User: The target is a WXG100 family type VII secretion target from Eubacteriales.

Target sequence: MAGQIRLTPEDMRTRSNEYTQQSETFQEVIQTMRRLLTQLQTEWEGASSQAFEQRFNELEPSFRATKDLIDEIAANLMSTANSLEQLDADIASKIGG

Starting minibinder: MSKKKKKMKKKFKKKLRKLIRKLRRFLDLLDDDDDDDDDDDDDYIESSIYDFIDFLEAVIDFL

Predicted structure:
């Protein structure tokens, strides 16, 4: 970009995939905790697990916001990679002509 | 009765520890950008990861 950072489109796509994998981890944590809290409430530790369920309910919106931000970063990296390839093609066409 | 419950708790603990390890790897990924940062997004993500890890560790201790 502006001559300060020189990531290739391939590097950006690789980084985008890494962020997508981390977003999947966030989703897996949320799903795993919901399954665990259901088991704790219904079968294992009923009343003694209520504090954890309440704390997770308080944290879950921020975890989802973080997942959305990670997905946005991944999408921006992919979009930037596509734009750089198009810019290179546009510059080559304009200068060559 | 309780042996089936104990086995499932151990399975959840193992799964949660694996997820914590994945979250710590993400912290390492973010840390490649150390120093000189005004990146509020990185700070927000890191804070959220630490909150997640702290919560998961507390759940493991409860189980």
């Amino acid at each position: 970009m502006a001559g300060q950072i020189r990531l290739t489109p391939e590097d950006m796509r690789t980084r985008s995939n890494e962020y997508t994998q981390q977003s999947e981890t966030f989703q897996e944590v949320i799903q795993t905790m919901r399954r665990l809290l259901t088991q704790l409430q219904t079968e294992w530790e009923g009343a003694s697990s209520q504090a954890f369920e309440q704390r997770f309910n308080e944290l879950e919106p921020s975890f989802r916001a973080t997942k959305d931000l990670i997905d946005e970063i991944a999408a921006n990296l992919m979009s930037t990679a596509n734009s750089l390839e198009q810019l290179d093609a546009d510059i080559a066409s304009k200068i060559g002509g | 009765m309780s042996k089936k419950k104990k086995k499932m708790k151990k399975k959840f603990k193992k799964k949660l520890r694996k997820l914590i390890r994945k979250l710590r790897r993400f912290l390492d990924l973010l840390d490649d950008d150390d120093d000189d940062d005004d990146d509020d997004d990185d700070d927000y993500i890191e804070s959220s990861i630490y909150d997640f890890i702290d919560f998961l560790e507390a759940v493991i201790d409860f189980l």

Expert: All structures and binding outcomes here are predicted rather than measured.

User: In the first round, binder Tyr44 rests on target Thr66, and binder Phe52 on target Phe26, Val29, Phe56 and Phe63. Does Y44N + F52H impair binding?

Expert: Yes, predicted binding is severely impaired, and the binder cannot be placed reliably. Polar histidine probably suits that hydrophobic cluster poorly, though either edit to the second helix could be responsible.

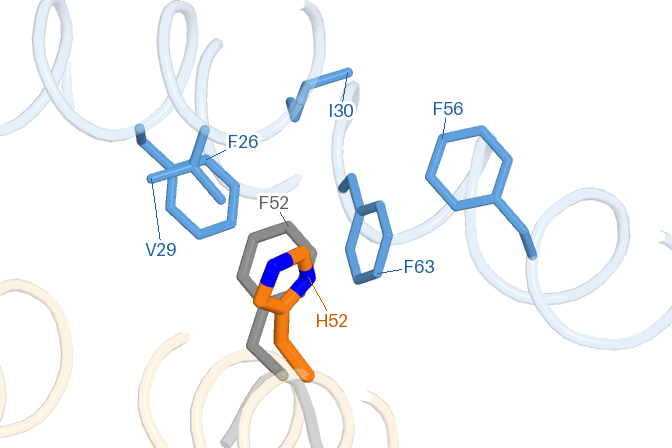
F52H is shown with the old side chain in gray, the new one in orange, and target Phe26, Val29, Phe56 and Phe63 in blue. Throughout, dashed lines are the polar contacts of just the one model drawn; the text follows the consensus of the predictions, so the two can differ.

User: Binder Ser48, on the same helix, hydrogen-bonds to target Thr66. Would S48L strengthen binding?

Expert: No, it is predicted to weaken sharply, leaving no dependable binding arrangement. Leucine lacks the hydroxyl for that bond and may be too bulky for the space.

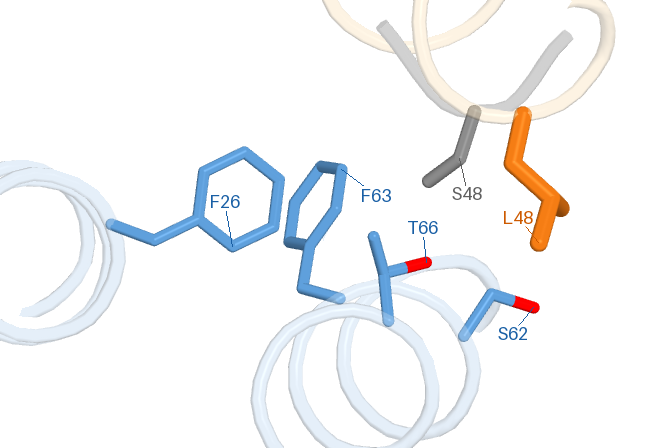
S48L is shown with target Phe26, Ser62, Phe63 and Thr66.

User: Leu30, on the binder's first helix, only grazes target Tyr19. Does L30N outperform the starting design?

Expert: No, it falls far behind in the prediction. Asparagine brushes target Tyr19 and Gln22, and binder Tyr44 gains hydrogen bonds to target Ser62. These contacts don't explain so large a loss.

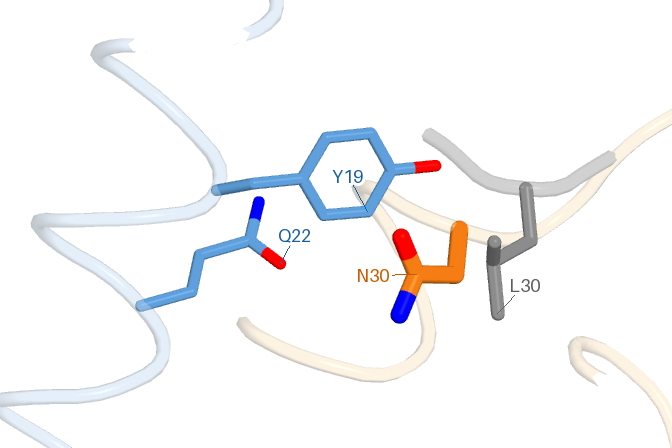
L30N appears beside target Tyr19 and Gln22.

User: Binder Phe26, on the first helix, meets target Tyr19, Gln22, Phe26 and Ile70. Binder Ile45, on the second, meets target Thr66, Leu69 and Ile70. Does F26K + I45V impair binding?

Expert: Yes, modelled binding suffers greatly, and the binder's placement becomes uncertain. Putting a charge into a largely nonpolar patch while trimming a nearby side chain may undo the packing around target Ile70.

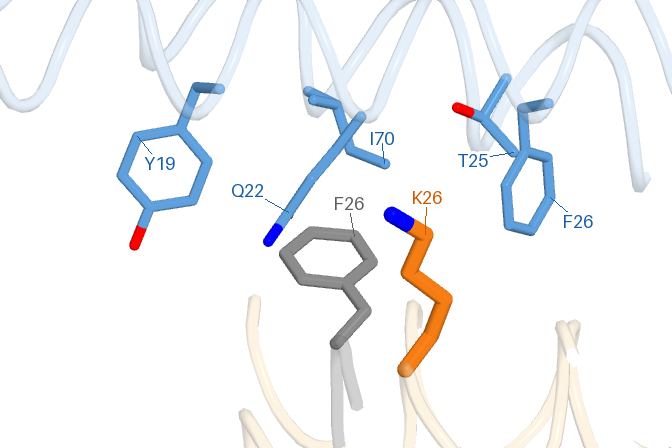
F26K is shown among target Tyr19, Gln22, Phe26 and Ile70.

User: Leu63, at the binder's tail, touches target Leu36. Would binding get stronger with L63F?

Expert: No, predicted binding stays about the same, so the edit is not kept. Phenylalanine lies against target Leu40 instead, apparently trading one hydrophobic contact for another.

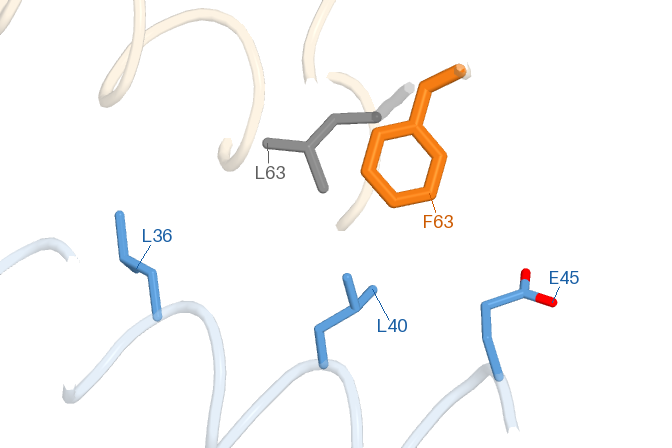
L63F is shown with target Leu36, Leu40 and Glu45.

User: On the first helix, binder Lys5 leans on target Trp44, and binder Leu23 on target Thr25 and Phe26. Does K5Q + L23A outperform the current lead?

Expert: No, it is predicted to underperform. Neither new residue holds a steady contact, and binder Lys22 loses its salt bridge to target Glu28. Alanine is probably too short to replace leucine, but the glutamine may share the blame.

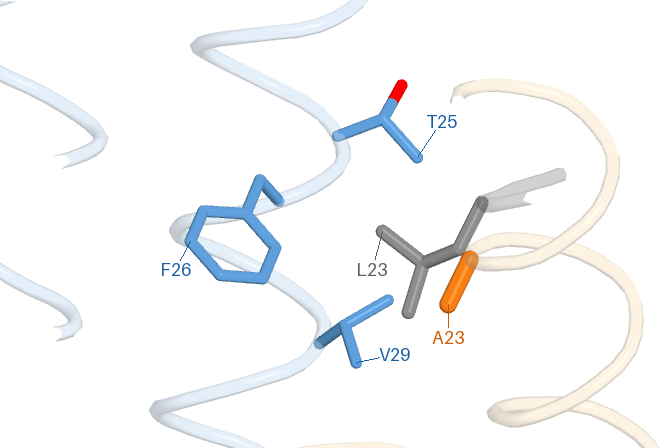
L23A appears with target Thr25, Phe26 and Val29.

User: Binder Lys9 touches target Trp44 and forms a salt bridge with target Glu45, while binder Phe26 sits in the patch around target Tyr19. Does K9R + F26Y impair binding?

Expert: Yes, computed binding drops steeply. Arginine keeps target Trp44 but loses the salt bridge. Tyrosine hydrogen-bonds to target Gln22 and keeps Ile70, but leaves the target's Tyr19 and Phe26. Its hydroxyl may draw the ring away from those aromatic partners, although neither edit is isolated.

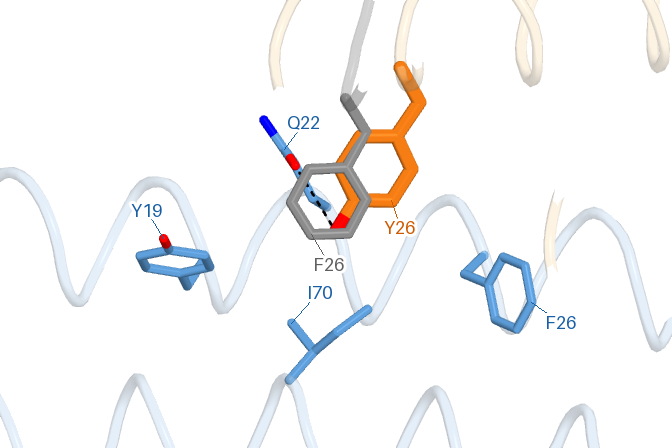
F26Y is shown among target Tyr19, Gln22, Phe26 and Ile70.

User: Binder Val59, late in the second helix, contacts target Met33 and Phe52. With binder Phe26 also replaced in its patch, would F26V + V59Y bind more strongly?

Expert: No, it is expected to bind far more weakly, and no trustworthy complex emerges. Valine may underfill one site, tyrosine may crowd the other, or both.

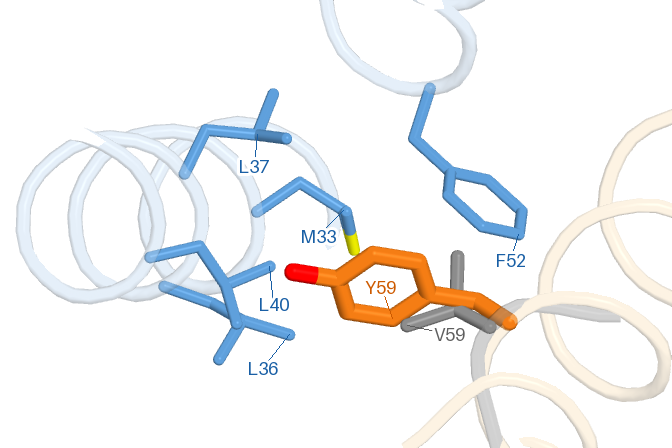
V59Y is laid onto the earlier design's pose, with target Met33, Leu36, Leu37, Leu40 and Phe52.

User: Binder Ile49, midway along the second helix, sits against target Phe26. Does I49W outperform the current lead?

Expert: No, its predicted binding is much poorer, with no clear docking position. The indole is probably too large to fit where the helices meet.

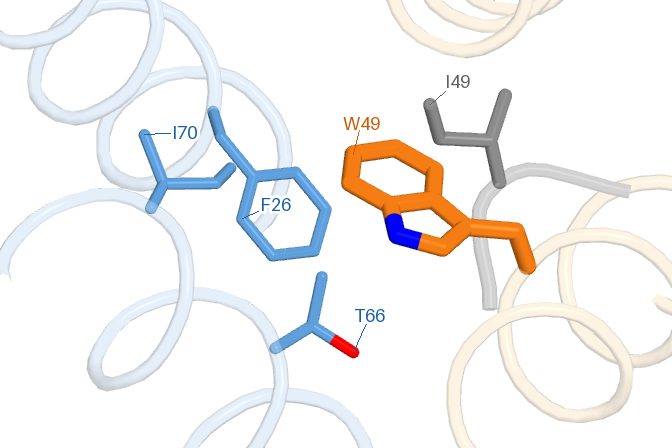
I49W is shown with target Phe26, Thr66 and Ile70.

User: One turn away, binder Ile45 nestles among target Thr66, Leu69 and Ile70. Does I45W impair binding?

Expert: Yes, the prediction shows a large loss. Tryptophan touches target Ile73 instead of those partners, while binder Asp41 loses target Leu69 and binder Tyr44 loses target Thr66. This suggests the ring cannot fit isoleucine's niche and disturbs its neighbours.

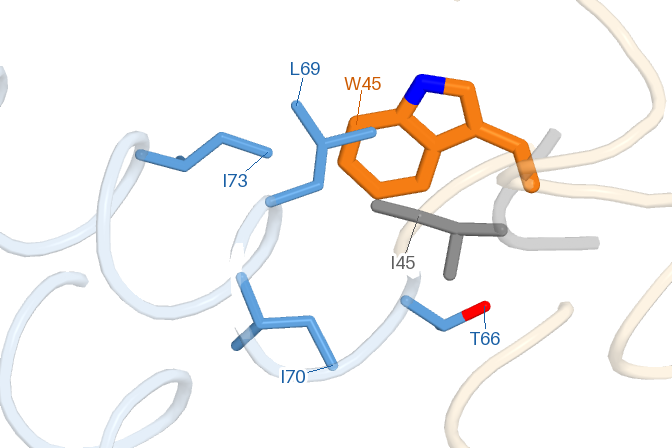
I45W appears with target Thr66, Leu69, Ile70 and Ile73.

User: Back at binder Lys9, which contacts target Trp44 and Glu45, would K9V strengthen binding?

Expert: No, modelled binding weakens instead. Valine still touches target Trp44, but the likely cost is losing the salt bridge with no new contact to compensate.

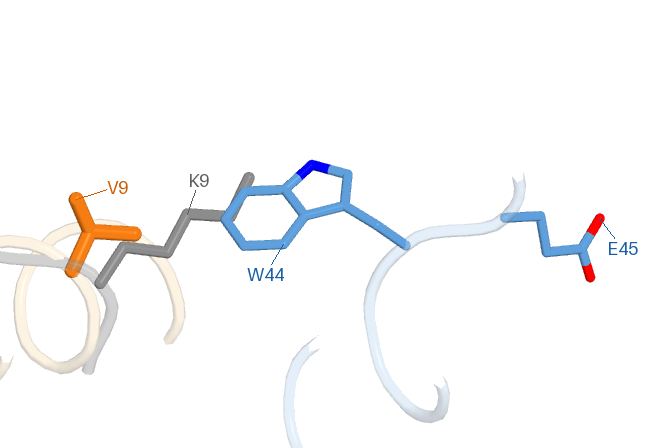
K9V is shown beside target Trp44 and Glu45.

User: Binder Leu16, in the first helix, lies just within reach of target Thr32, Met33 and Leu36. Does L16Q outperform the current lead?

Expert: No, it underperforms in the model, even though glutamine settles against target Met33. A polar amide is probably costly to bury in these hydrophobic surroundings.

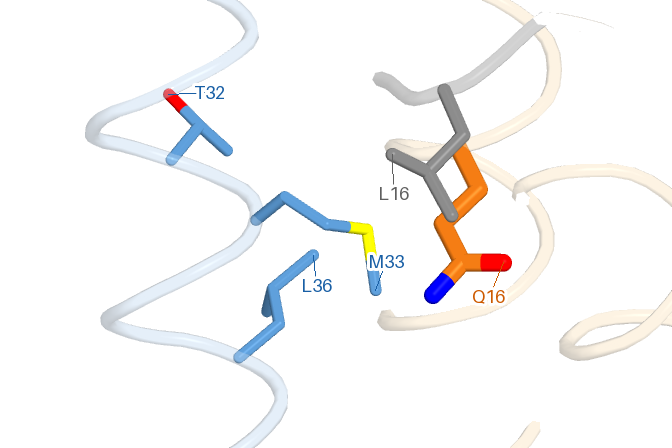
L16Q is shown with target Thr32, Met33 and Leu36.

User: Binder Phe55, in the second helix, spans target Met33, Phe52, Arg55, Phe56 and Leu59. Does F55M impair binding?

Expert: No, predicted binding is left about intact. Methionine retains target Met33 and Phe56, and binder Asp51 picks up target Phe63. A flexible hydrophobic chain seems an adequate substitute, but the starting design remains the current lead.

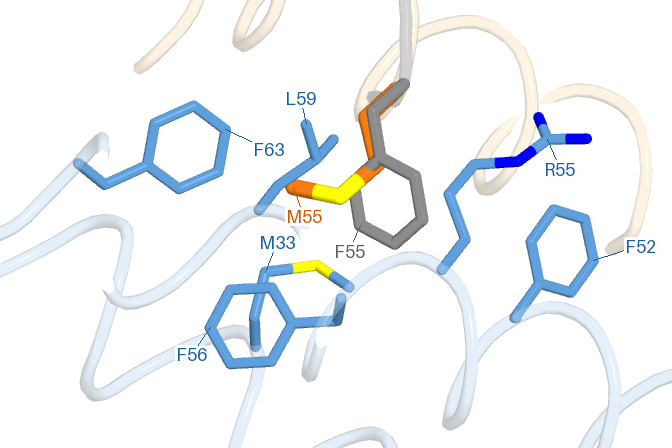
F55M appears among target Met33, Phe52, Arg55, Phe56 and Leu59.

User: Binder Lys9 contacts target Trp44 and Glu45, and farther along the first helix, binder Leu29 touches target Glu18. Would K9Y + L29Y bind more strongly?

Expert: Yes, binding is predicted to strengthen, and this becomes the current lead. Binder Tyr9 reaches target Leu36 and Leu40 and hydrogen-bonds to target Glu43, while binder Tyr29 covers target Glu18 and Tyr19. The broad rings may more than repay the lost salt bridge, though neither can be credited alone.

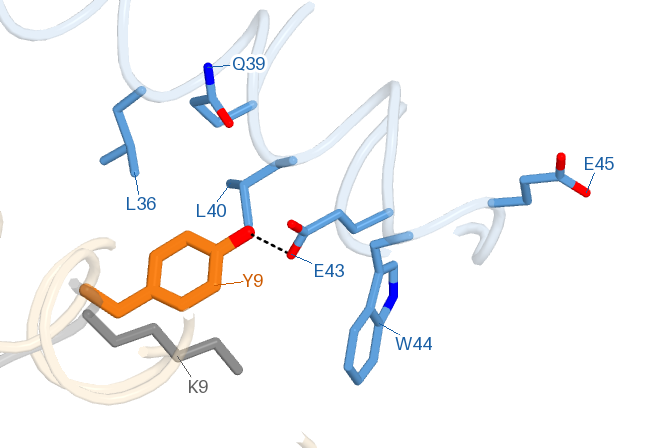
K9Y is shown with target Leu36, Leu40, Glu43, Trp44 and Glu45.

User: Binder Phe26 now touches target Tyr19, Gln22 and Ile70, and binder Leu63 touches target Leu36 and Leu40. Does adding F26S + L63M outperform the current lead?

Expert: No, it is predicted to trail by a wide margin. Serine keeps only target Gln22, methionine moves to target Trp44, and binder Tyr9 loses its hydrogen bond. Lost hydrophobic bulk at binder position 26 is a plausible cause, though the tail edit may contribute.

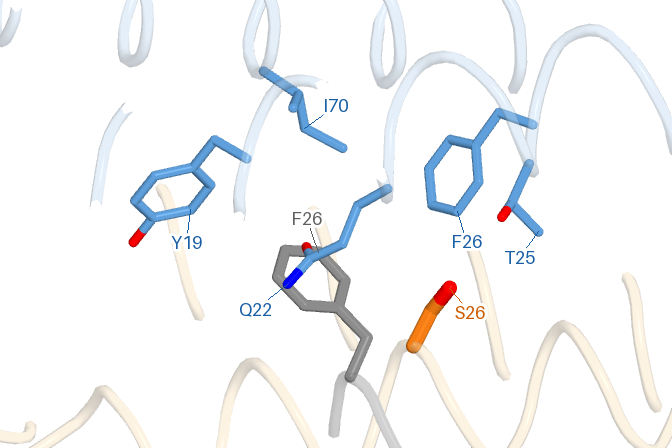
F26S is shown among target Tyr19, Gln22, Phe26 and Ile70.

User: Binder Phe26 has those same partners, and binder Phe55 still spans the patch around target Met33 and Phe56. Does F26K + F55L impair binding?

Expert: Yes, computed binding is heavily impaired, and the binder has no reliable placement. Both rounds with this lysine end alike, suggesting that the site resists a charge, though each includes another edit.

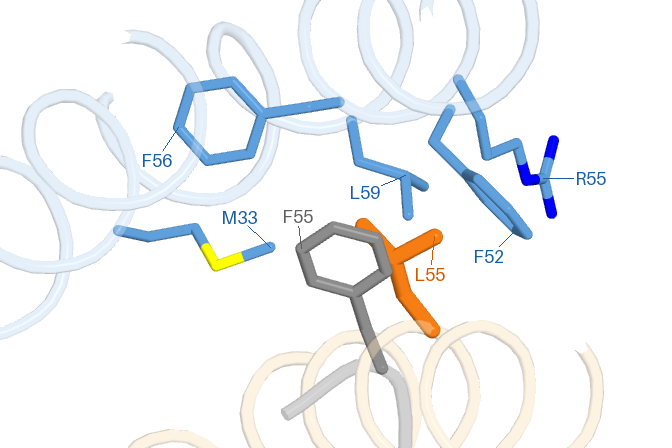
F55L appears with target Met33, Phe52, Arg55, Phe56 and Leu59.

User: Binder Asp33, late in the first helix, forms a salt bridge with target Arg15. Would D33N strengthen binding?

Expert: Yes, predicted binding gets stronger, and D33N joins the current lead. Asparagine only skims target Arg15, while distant contacts shift: binder Phe12 gains target Leu40, and binder Lys15 replaces Tyr9 against target Leu36. The contacts offer no clear explanation, but removing a charge from this very acidic stretch of the binder may steady the helix.

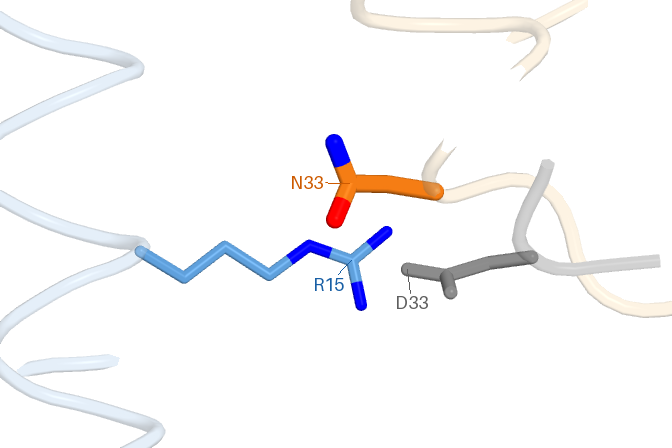
D33N is shown beside target Arg15.

User: Binder Phe26 now rests on target Gln22 and Ile70, and binder Val59 on target Phe52. Does F26I + V59L outperform the current lead?

Expert: Yes, it outperforms in the prediction, and both edits are kept. Isoleucine meets target Thr25 and Phe26, leucine keeps target Phe52, and binder Ile49 gains contact with target Phe26. A sizeable aliphatic side chain can apparently replace the ring, but either edit could supply the gain.

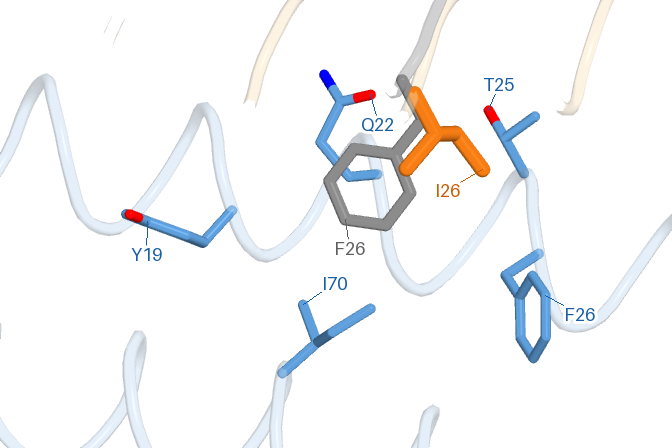
F26I is shown among target Gln22, Thr25, Phe26 and Ile70.

User: On the first helix, binder Phe12 contacts target Leu36, Gln39 and Leu40, and binder Lys15 contacts target Leu36. Does F12M + K15E impair binding?

Expert: No, modelled binding is about unchanged, and the current lead stays. Methionine keeps the same partners, and glutamate adds a salt bridge to target Arg35. An exposed ion pair may be worth little, or be offset as binder Leu19 and Leu56 lose target Met33.

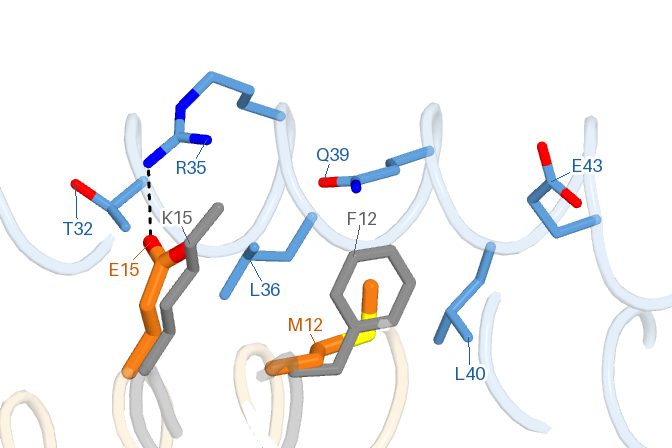
F12M + K15E is shown with target Arg35, Leu36, Gln39 and Leu40.

User: Which design is best overall?

Expert: The one carrying K9Y + F26I + L29Y + D33N + V59L. It is predicted to bind far better than the start, with a confidently modelled interface.

Its sequence: MSKKKKKMYKKFKKKLRKLIRKLRRILDYLDDNDDDDDDDDDDYIESSIYDFIDFLEALIDFL

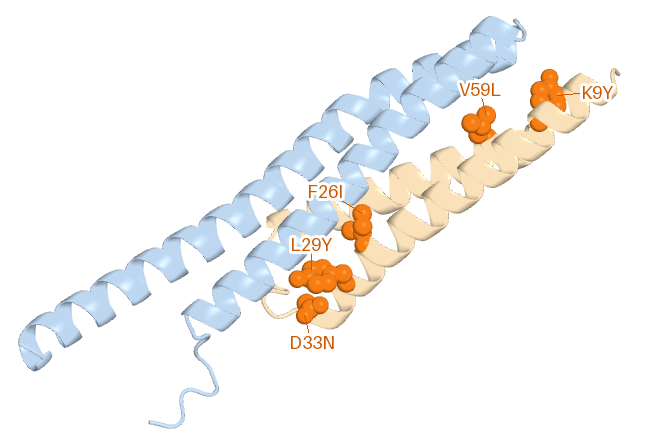
The whole final complex shows the target in pale blue, the binder in pale orange, and side chains that differ from the start as orange spheres.

User: What does this target want from a binder?

Expert: The predictions favor a closely fitted hydrophobic face across two helices. On the second, binder Phe52 and Phe55 cover the patch around target Met33 and Phe56, with methionine tolerated at 55. Binder Ile45 and Ile49 suit sites that appear too tight for tryptophan, small Ser48 supplies a hydrogen bond to target Thr66, and leucine fits binder position 59.

On the binder's first helix, they favor leucines at 16, 19 and 23 facing target Phe26, Val29 and Met33, leucine at 30, and a substantial nonpolar residue at 12 and 26. Toward the edges, they favor binder Tyr9 and Tyr29 as a pair, and neutral Asn33.

They argue against polar replacements at binder positions 16 and 30, and against added bulk at 45, 48 and 49. With less certainty, because those edits come paired, they also disfavor small or polar residues at 26, alanine at 23, histidine at 52 and tyrosine at 59. Salt bridges are a less dependable guide to predicted binding here than hydrophobic fit.